Mutations in a minibinder against a DinB family protein

The binder covers a mixed surface on its target, a DinB family protein from Actinomycetota. Helices there present aromatic and polar side chains, while neighbouring loops and short strands add tryptophans, acidic residues and exposed backbone.

Target sequence: MTISLELSLRHLAWSNQKFFALFKDMPDEVFGLRAAEGEWPVGKVLTHFAGSGEWYRYCLGGGRWSDLKPITSGSIALEYLPIMASLDGSLLENLSLPDEKLEIQGEDGIIHATRSLILSQAVMHSAEHKGQIAAIMKQHGLHLDLDALDVWSFVSQDKS

Starting binder, 91 residues: SNEPARALIYNLLQKHKALVASGDTSEETEEEKKMLARHMAQAYFDSQDDPKGNKTAEEIDAIIAALVELLDNPANGKTEKTVEDFLASFL

Folding the sequences together gives this model.
């Protein structure tokens, strides 16, 4: 038995569903909150990490691009639930593939990355932005319970 | 959260060029062009400071439509810089 990214990717899929659903009933102005002038508001951070995930899927050979509307309301945030489910499920499918070095074309040359590097980045990038959003909201007196979305919580719920 | 925006835009642009070159004018292909353009615009705007806040969905849709028109009319020099310069005009 060897350690793999499976737990982390399963947690990513689960936590993304929970996280986007947290915004269902939030007032529209929440999506405009930011840490400081010139920094991204909450809605832009939400859209960004979904878009980055689709970029990672593309780098892994999955070529689907969703209609990622700017998130300015809870109803738009909920439209991301099936988008993220499809994205995160696609990332999980990579666990059955060899950890090979992929070549990603760029105008100025080829970028080299292994599957495990790209999958690890997808996990870390999502966690970074969830933390960023929670910090912005706390600065404005709003609490997001990220402890309820951590890996310990996932394992406790996934006892079946 | 600094994704390599130039690499992303480059790959989206190559796929858009391939669609144009295919000659396929179906609704499916036109919708794919819009999706590619949306992701190009998102990648570019994500690389920029946002001092005036988010653009509205309507503003983004208009930018996307204009970007598709720009890219549907290929000329020598259509590059990721061409896309970036066009999008910069909306900052």

Binder helix 1 lies across target W55, Y58, W65 and the stretch from Q105 to D108. Binder helix 2 runs along target W65 to L68 and reaches W40 and H48. Every structure, gain, loss and neutral effect described here is computed, not measured. Each mutant is built on the running best, initially the starting binder, and compared with it.

1. Introducing P4M+L8M is predicted to raise binding to the target greatly. Both positions are in binder helix 1. P4 only grazes target W55, whereas M4 rests against both W55 and I111. M8 keeps the contacts that leucine makes with target W55 and W65. Flexible methionines plausibly fit this hydrophobic patch better, and removing proline may help the helix, but neither mutation is tested alone. Both are carried forward.

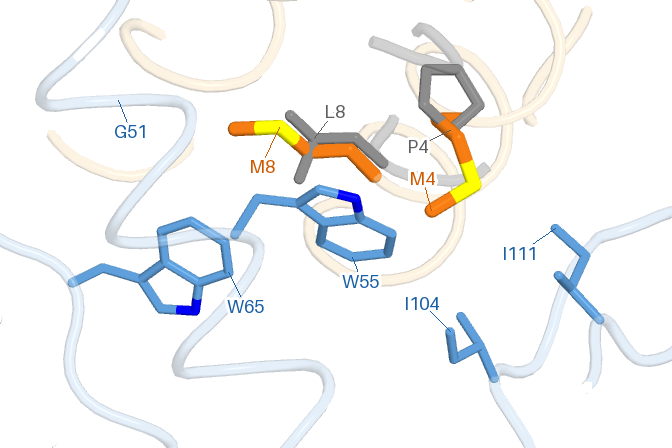
Binder mutations P4M+L8M beside target W55, W65 and I111, with old side chains in gray, new ones in orange and target residues in blue. Dashes in these pictures mark polar contacts in a single prediction; the description keeps to bonds found in a majority of the models.

2. Predicted affinity for the target after R38V+F45Y: sharply reduced. In binder helix 2, R38 forms a salt bridge with target D67 and lies against L68 and K69. The short, neutral valine keeps only a faint contact with L68. Binder position 45 just brushes target K44 with either ring, so losing the arginine is the likelier cause. The running best stays.

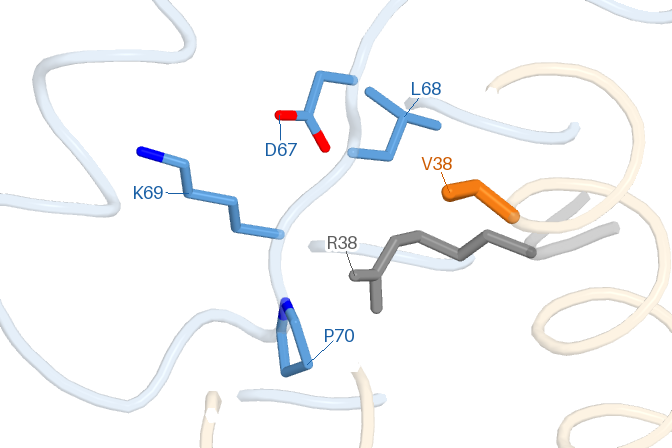
Binder R38V beside target D67, L68, K69 and P70.

3. Relative to the running best, R38H+D50M makes the modelled interaction much weaker. H38 scarcely reaches target D67, and the salt bridge is gone. In a binder loop, D50 contacts target G38 and hydrogen-bonds to W40, while M50 only skims K44. Both mutations remove polar interactions, so either could be responsible. Neither is kept.

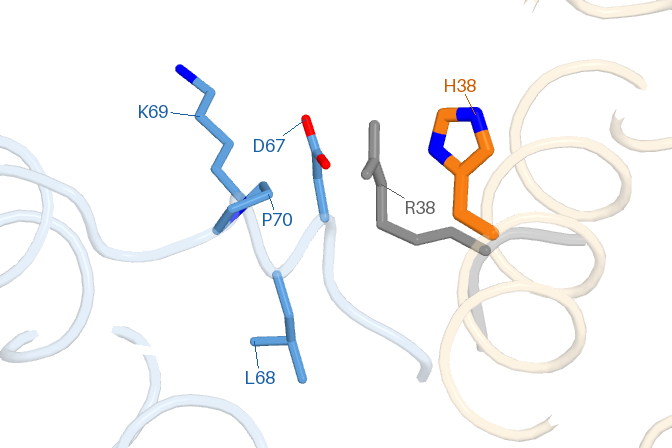
Binder R38H next to the target loop from D67 to P70.

4. In this model, G53A appears to leave the binder better at binding the target. This binder loop residue hydrogen-bonds to target K44 through its backbone both before and after, so the contacts do not explain the gain. Alanine allows fewer backbone conformations than glycine and may steady the loop. G53A joins the running best.

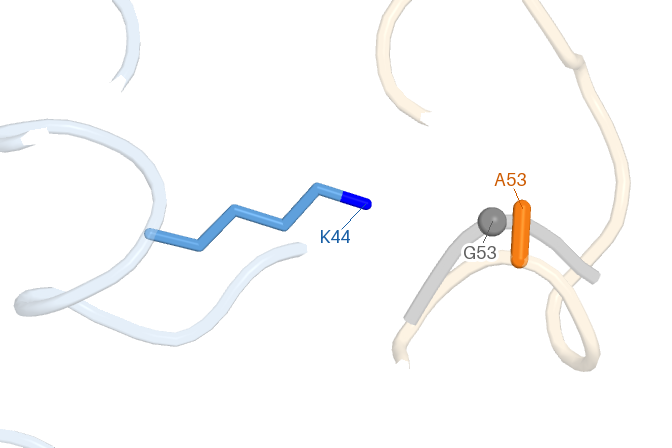
Binder G53A beside target K44.

5. If we introduce N11S+R38Y, we can expect far looser binding. In binder helix 1, N11 hydrogen-bonds to target Y58 and the backbone of Q105. The shorter serine still touches W55 and Y58 but makes neither bond. Binder Y38 trades the salt bridge with target D67 for a hydrogen bond to the L68 backbone. Binder Q42 and N54 also lose their bonds to the target backbone, so the cost may be spread over several sites. The mutant is dropped.

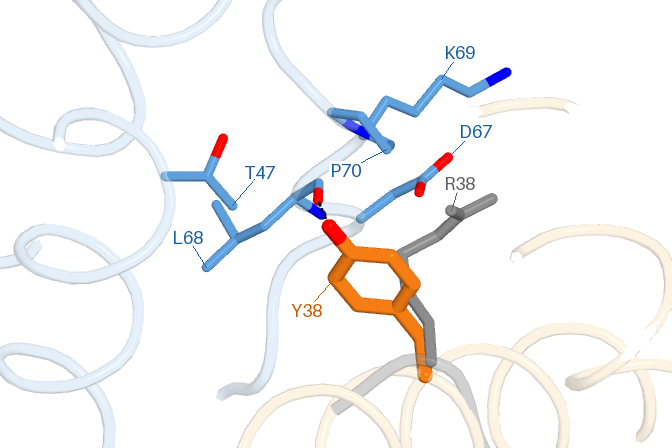
Binder R38Y with target T47 and the loop from D67 to P70.

6. With E3D+R38E in place, the binder is predicted to underperform the running best. In binder helix 1, the shorter D3 loses most of the contact E3 has with target I111. Binder E38 hydrogen-bonds to the target L68 backbone but sets a negative charge beside D67, where repulsion is likely. Binder K15 and M35 also lose contact with target W65. The drop is smaller than in the earlier R38 mutants despite the charge reversal, so charge at this position cannot alone set its size. The running best is unchanged.

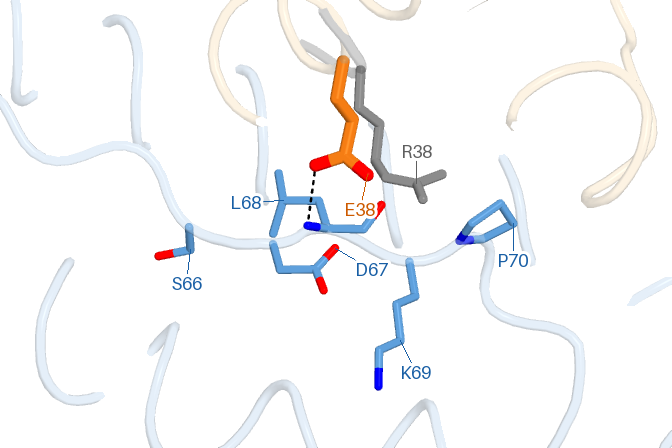
Binder R38E alongside target S66 to P70.

7. Introducing M4Q+R38M is predicted to lower binding to the target greatly. The mutant cannot be placed reliably on the target, so its contacts are unknown. Chemically, glutamine brings a polar group to the patch formed by target W55 and I111, and methionine has no charge to pair with target D67. Either might contribute, and neither is retained.

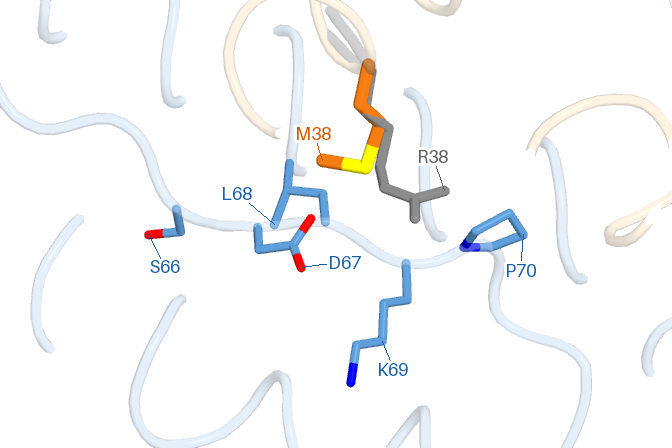
Binder R38M near target S66 to P70, with the mutant overlaid on the earlier design's pose.

8. Computed affinity for the target after M35L: essentially unchanged. In binder helix 2, leucine sits against target W65, S66 and D67, as methionine does. Binder R38 loses its contact with target K69 at no evident cost. An aliphatic side chain of similar size seems to serve equally well. The running best keeps M35.

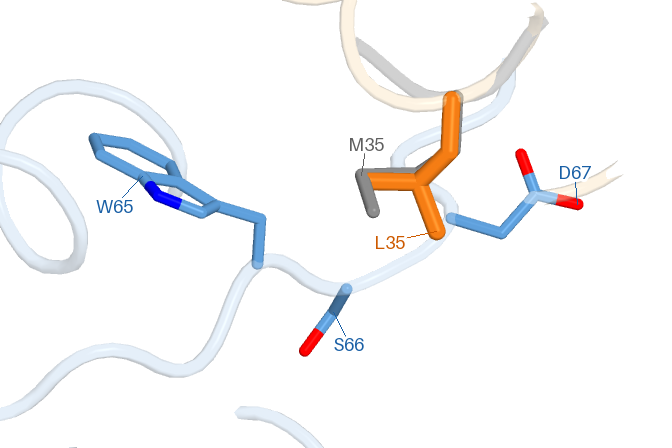
Binder M35L beside target W65, S66 and D67.

9. Relative to the running best, M35Y makes the predicted interaction much weaker. No dependable bound structure emerges, leaving no new contacts to inspect. Since leucine is tolerated, a reasonable inference is that the larger, rigid tyrosine does not fit against the target loop from W65 to D67. The mutation is discarded.

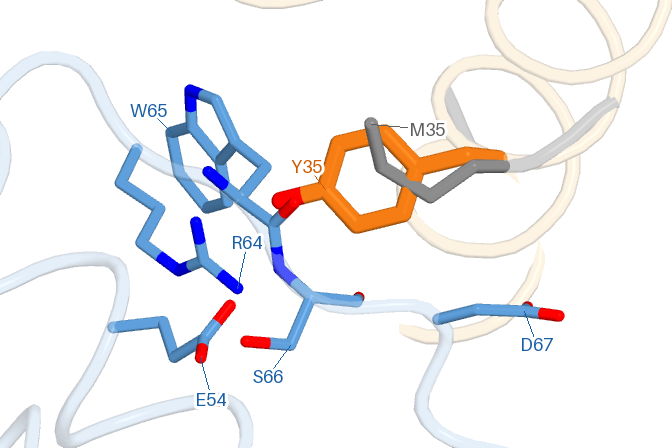
Binder M35Y near target E54 and R64 to D67, with the mutant superimposed on the earlier design's pose.

10. In this model, M4V appears to leave the binder no better or worse at binding the target. Valine retains contact with target W55 but not I111. Binder E3 also loses target I111, and binder M8 loses target W65. These contacts seem dispensable here, which suggests that a smaller hydrophobic residue against W55 is enough. M4 stays.

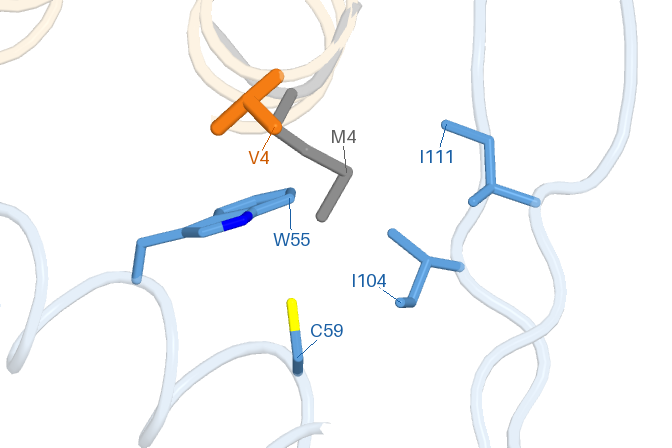
Binder M4V with target W55, C59, I104 and I111.

11. If we introduce D46L+A57Q, the prediction is far looser binding. In binder helix 2, D46 lies against target W40, forms a salt bridge with K44 and hydrogen-bonds to H48. Leucine touches T47 and H48 but can make neither polar interaction. In binder helix 3, A57 rests on target P70, whereas Q57 only grazes K69 and P70. The binder shifts, gaining backbone hydrogen bonds from its F45 and Q48 while its M35 leaves target W65 and S66. Loss of the aspartate is a plausible cause, though not isolated. Neither mutation is kept.

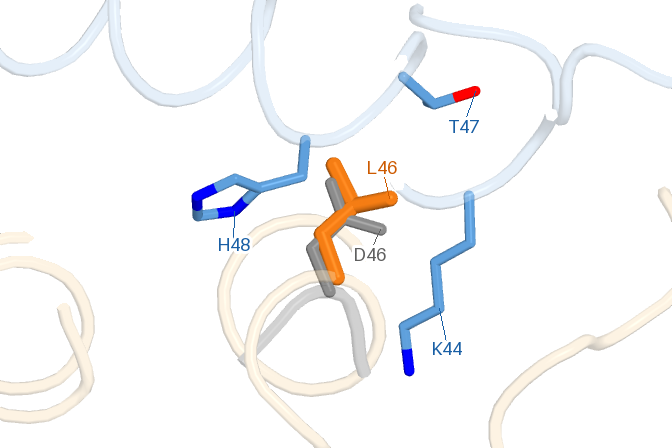
Binder D46L near target K44, T47 and H48, with the old binder overlaid on the new pose.

12. With A7I+K15F in place, the binder is predicted to fall far short of the running best. Both mutations lie in binder helix 1. I7 keeps alanine's contact with target W55 and adds G106 and I111, while binder E3 loses I111. Binder position 15 moves from target W65 to Y58. The contacts do not clearly explain so large a drop, though the added bulk may disturb how the helix sits. The running best stands.

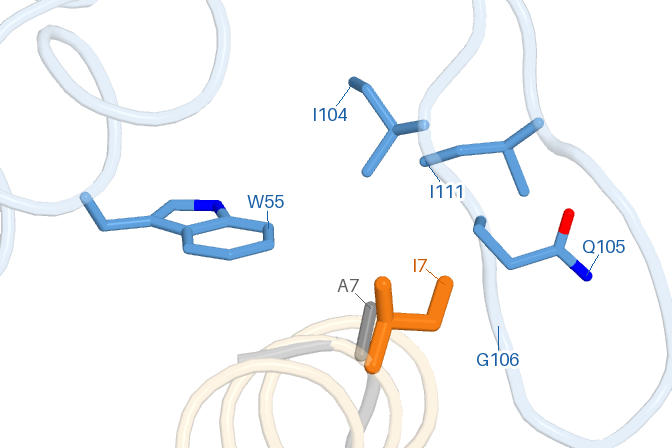
Binder A7I among target W55, I104, Q105, G106 and I111.

13. Introducing Y10H+D46A is expected to lower binding to the target steeply. In binder helix 1, Y10 spans target Q105, G106 and E107, and the smaller histidine no longer reaches E107. Binder A46 touches target W40 but gives up the interactions with K44 and H48. Binder N54 also loses its hydrogen bond to the target G38 backbone. This again suggests that D46 matters, although Y10H may share the cost. The mutant is set aside.

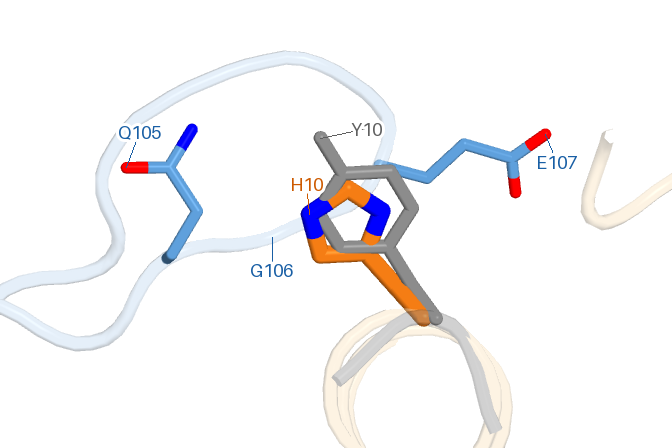
Binder Y10H beside target Q105, G106 and E107.

14. Predicted affinity for the target after M35I+E80L: improved. Binder I35 stays against target W65 and D67 but loses S66. In binder helix 4, E80 has no persistent target contact, whereas L80 leans on target E107. The leucine may help by adding contact and removing a negative charge near an acidic loop, but its effect cannot be separated from that of M35I. The gain comes even though binder E31 approaches the like-charged target D67 and binder K15 leaves target W65. Both mutations are carried forward.

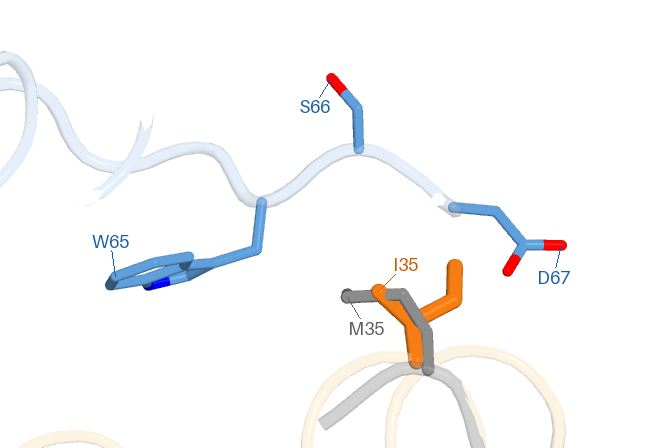
Binder M35I next to target W65, S66 and D67.

15. Relative to the running best, N11F+P51L makes the computed interaction much weaker. Binder F11 meets target Y58 and W65 but cannot reproduce asparagine's hydrogen bonds to Y58 and the Q105 backbone. Binder loop position 51 touches target G38 either way. Binder K15 regains target W65, while binder Q42 loses its bond to the target L68 backbone. As in mutant 5, the missing N11 hydrogen bonds are a likely contributor. Neither mutation is adopted.

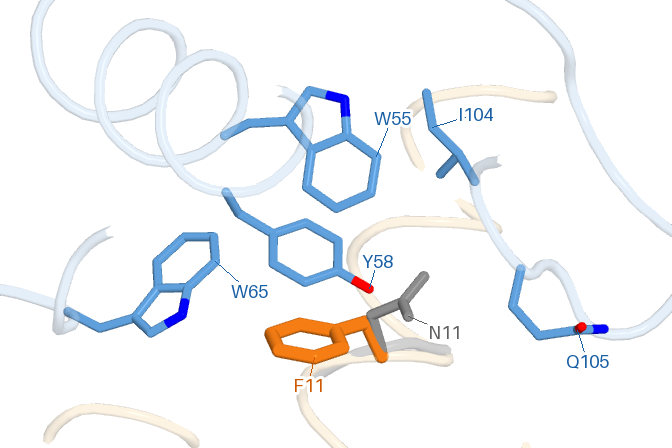
Binder N11F among target W55, Y58, W65, I104 and Q105.

The best design overall is mutant 14, which carries P4M+L8M+M35I+G53A+E80L. It is predicted to bind far better than the start, and its interface is modelled with confidence.

Final sequence: SNEMARAMIYNLLQKHKALVASGDTSEETEEEKKILARHMAQAYFDSQDDPKANKTAEEIDAIIAALVELLDNPANGKTLKTVEDFLASFL

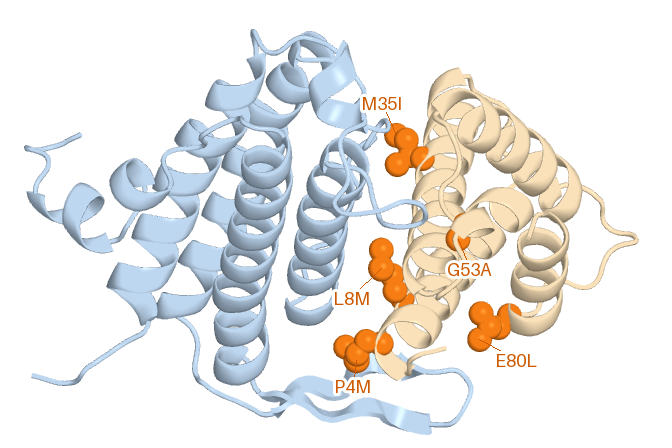
The whole final complex, with the target in pale blue, the binder in pale orange and side chains that differ from the start as orange spheres.

On binder helix 1, the predictions favor hydrophobic side chains against target W55 and W65: methionine or valine at position 4 and methionine at 8. They also favor keeping the small A7, Y10 along target Q105 to E107, and N11 for its hydrogen bonds to target Y58 and Q105. On helix 2, they favor a medium aliphatic residue at 35, R38 opposite target D67, and D46 opposite target K44 and H48. Elsewhere in the binder, alanine is preferred to glycine at 53, and L80 is favored together with I35.

The changes to avoid in the binder are tyrosine at 35, added bulk at 7 and 15 together, and replacements that remove the polar interactions of N11, R38 or D46. The evidence for those polar positions is consistent, but like that for A7 and Y10, it comes entirely from paired mutations.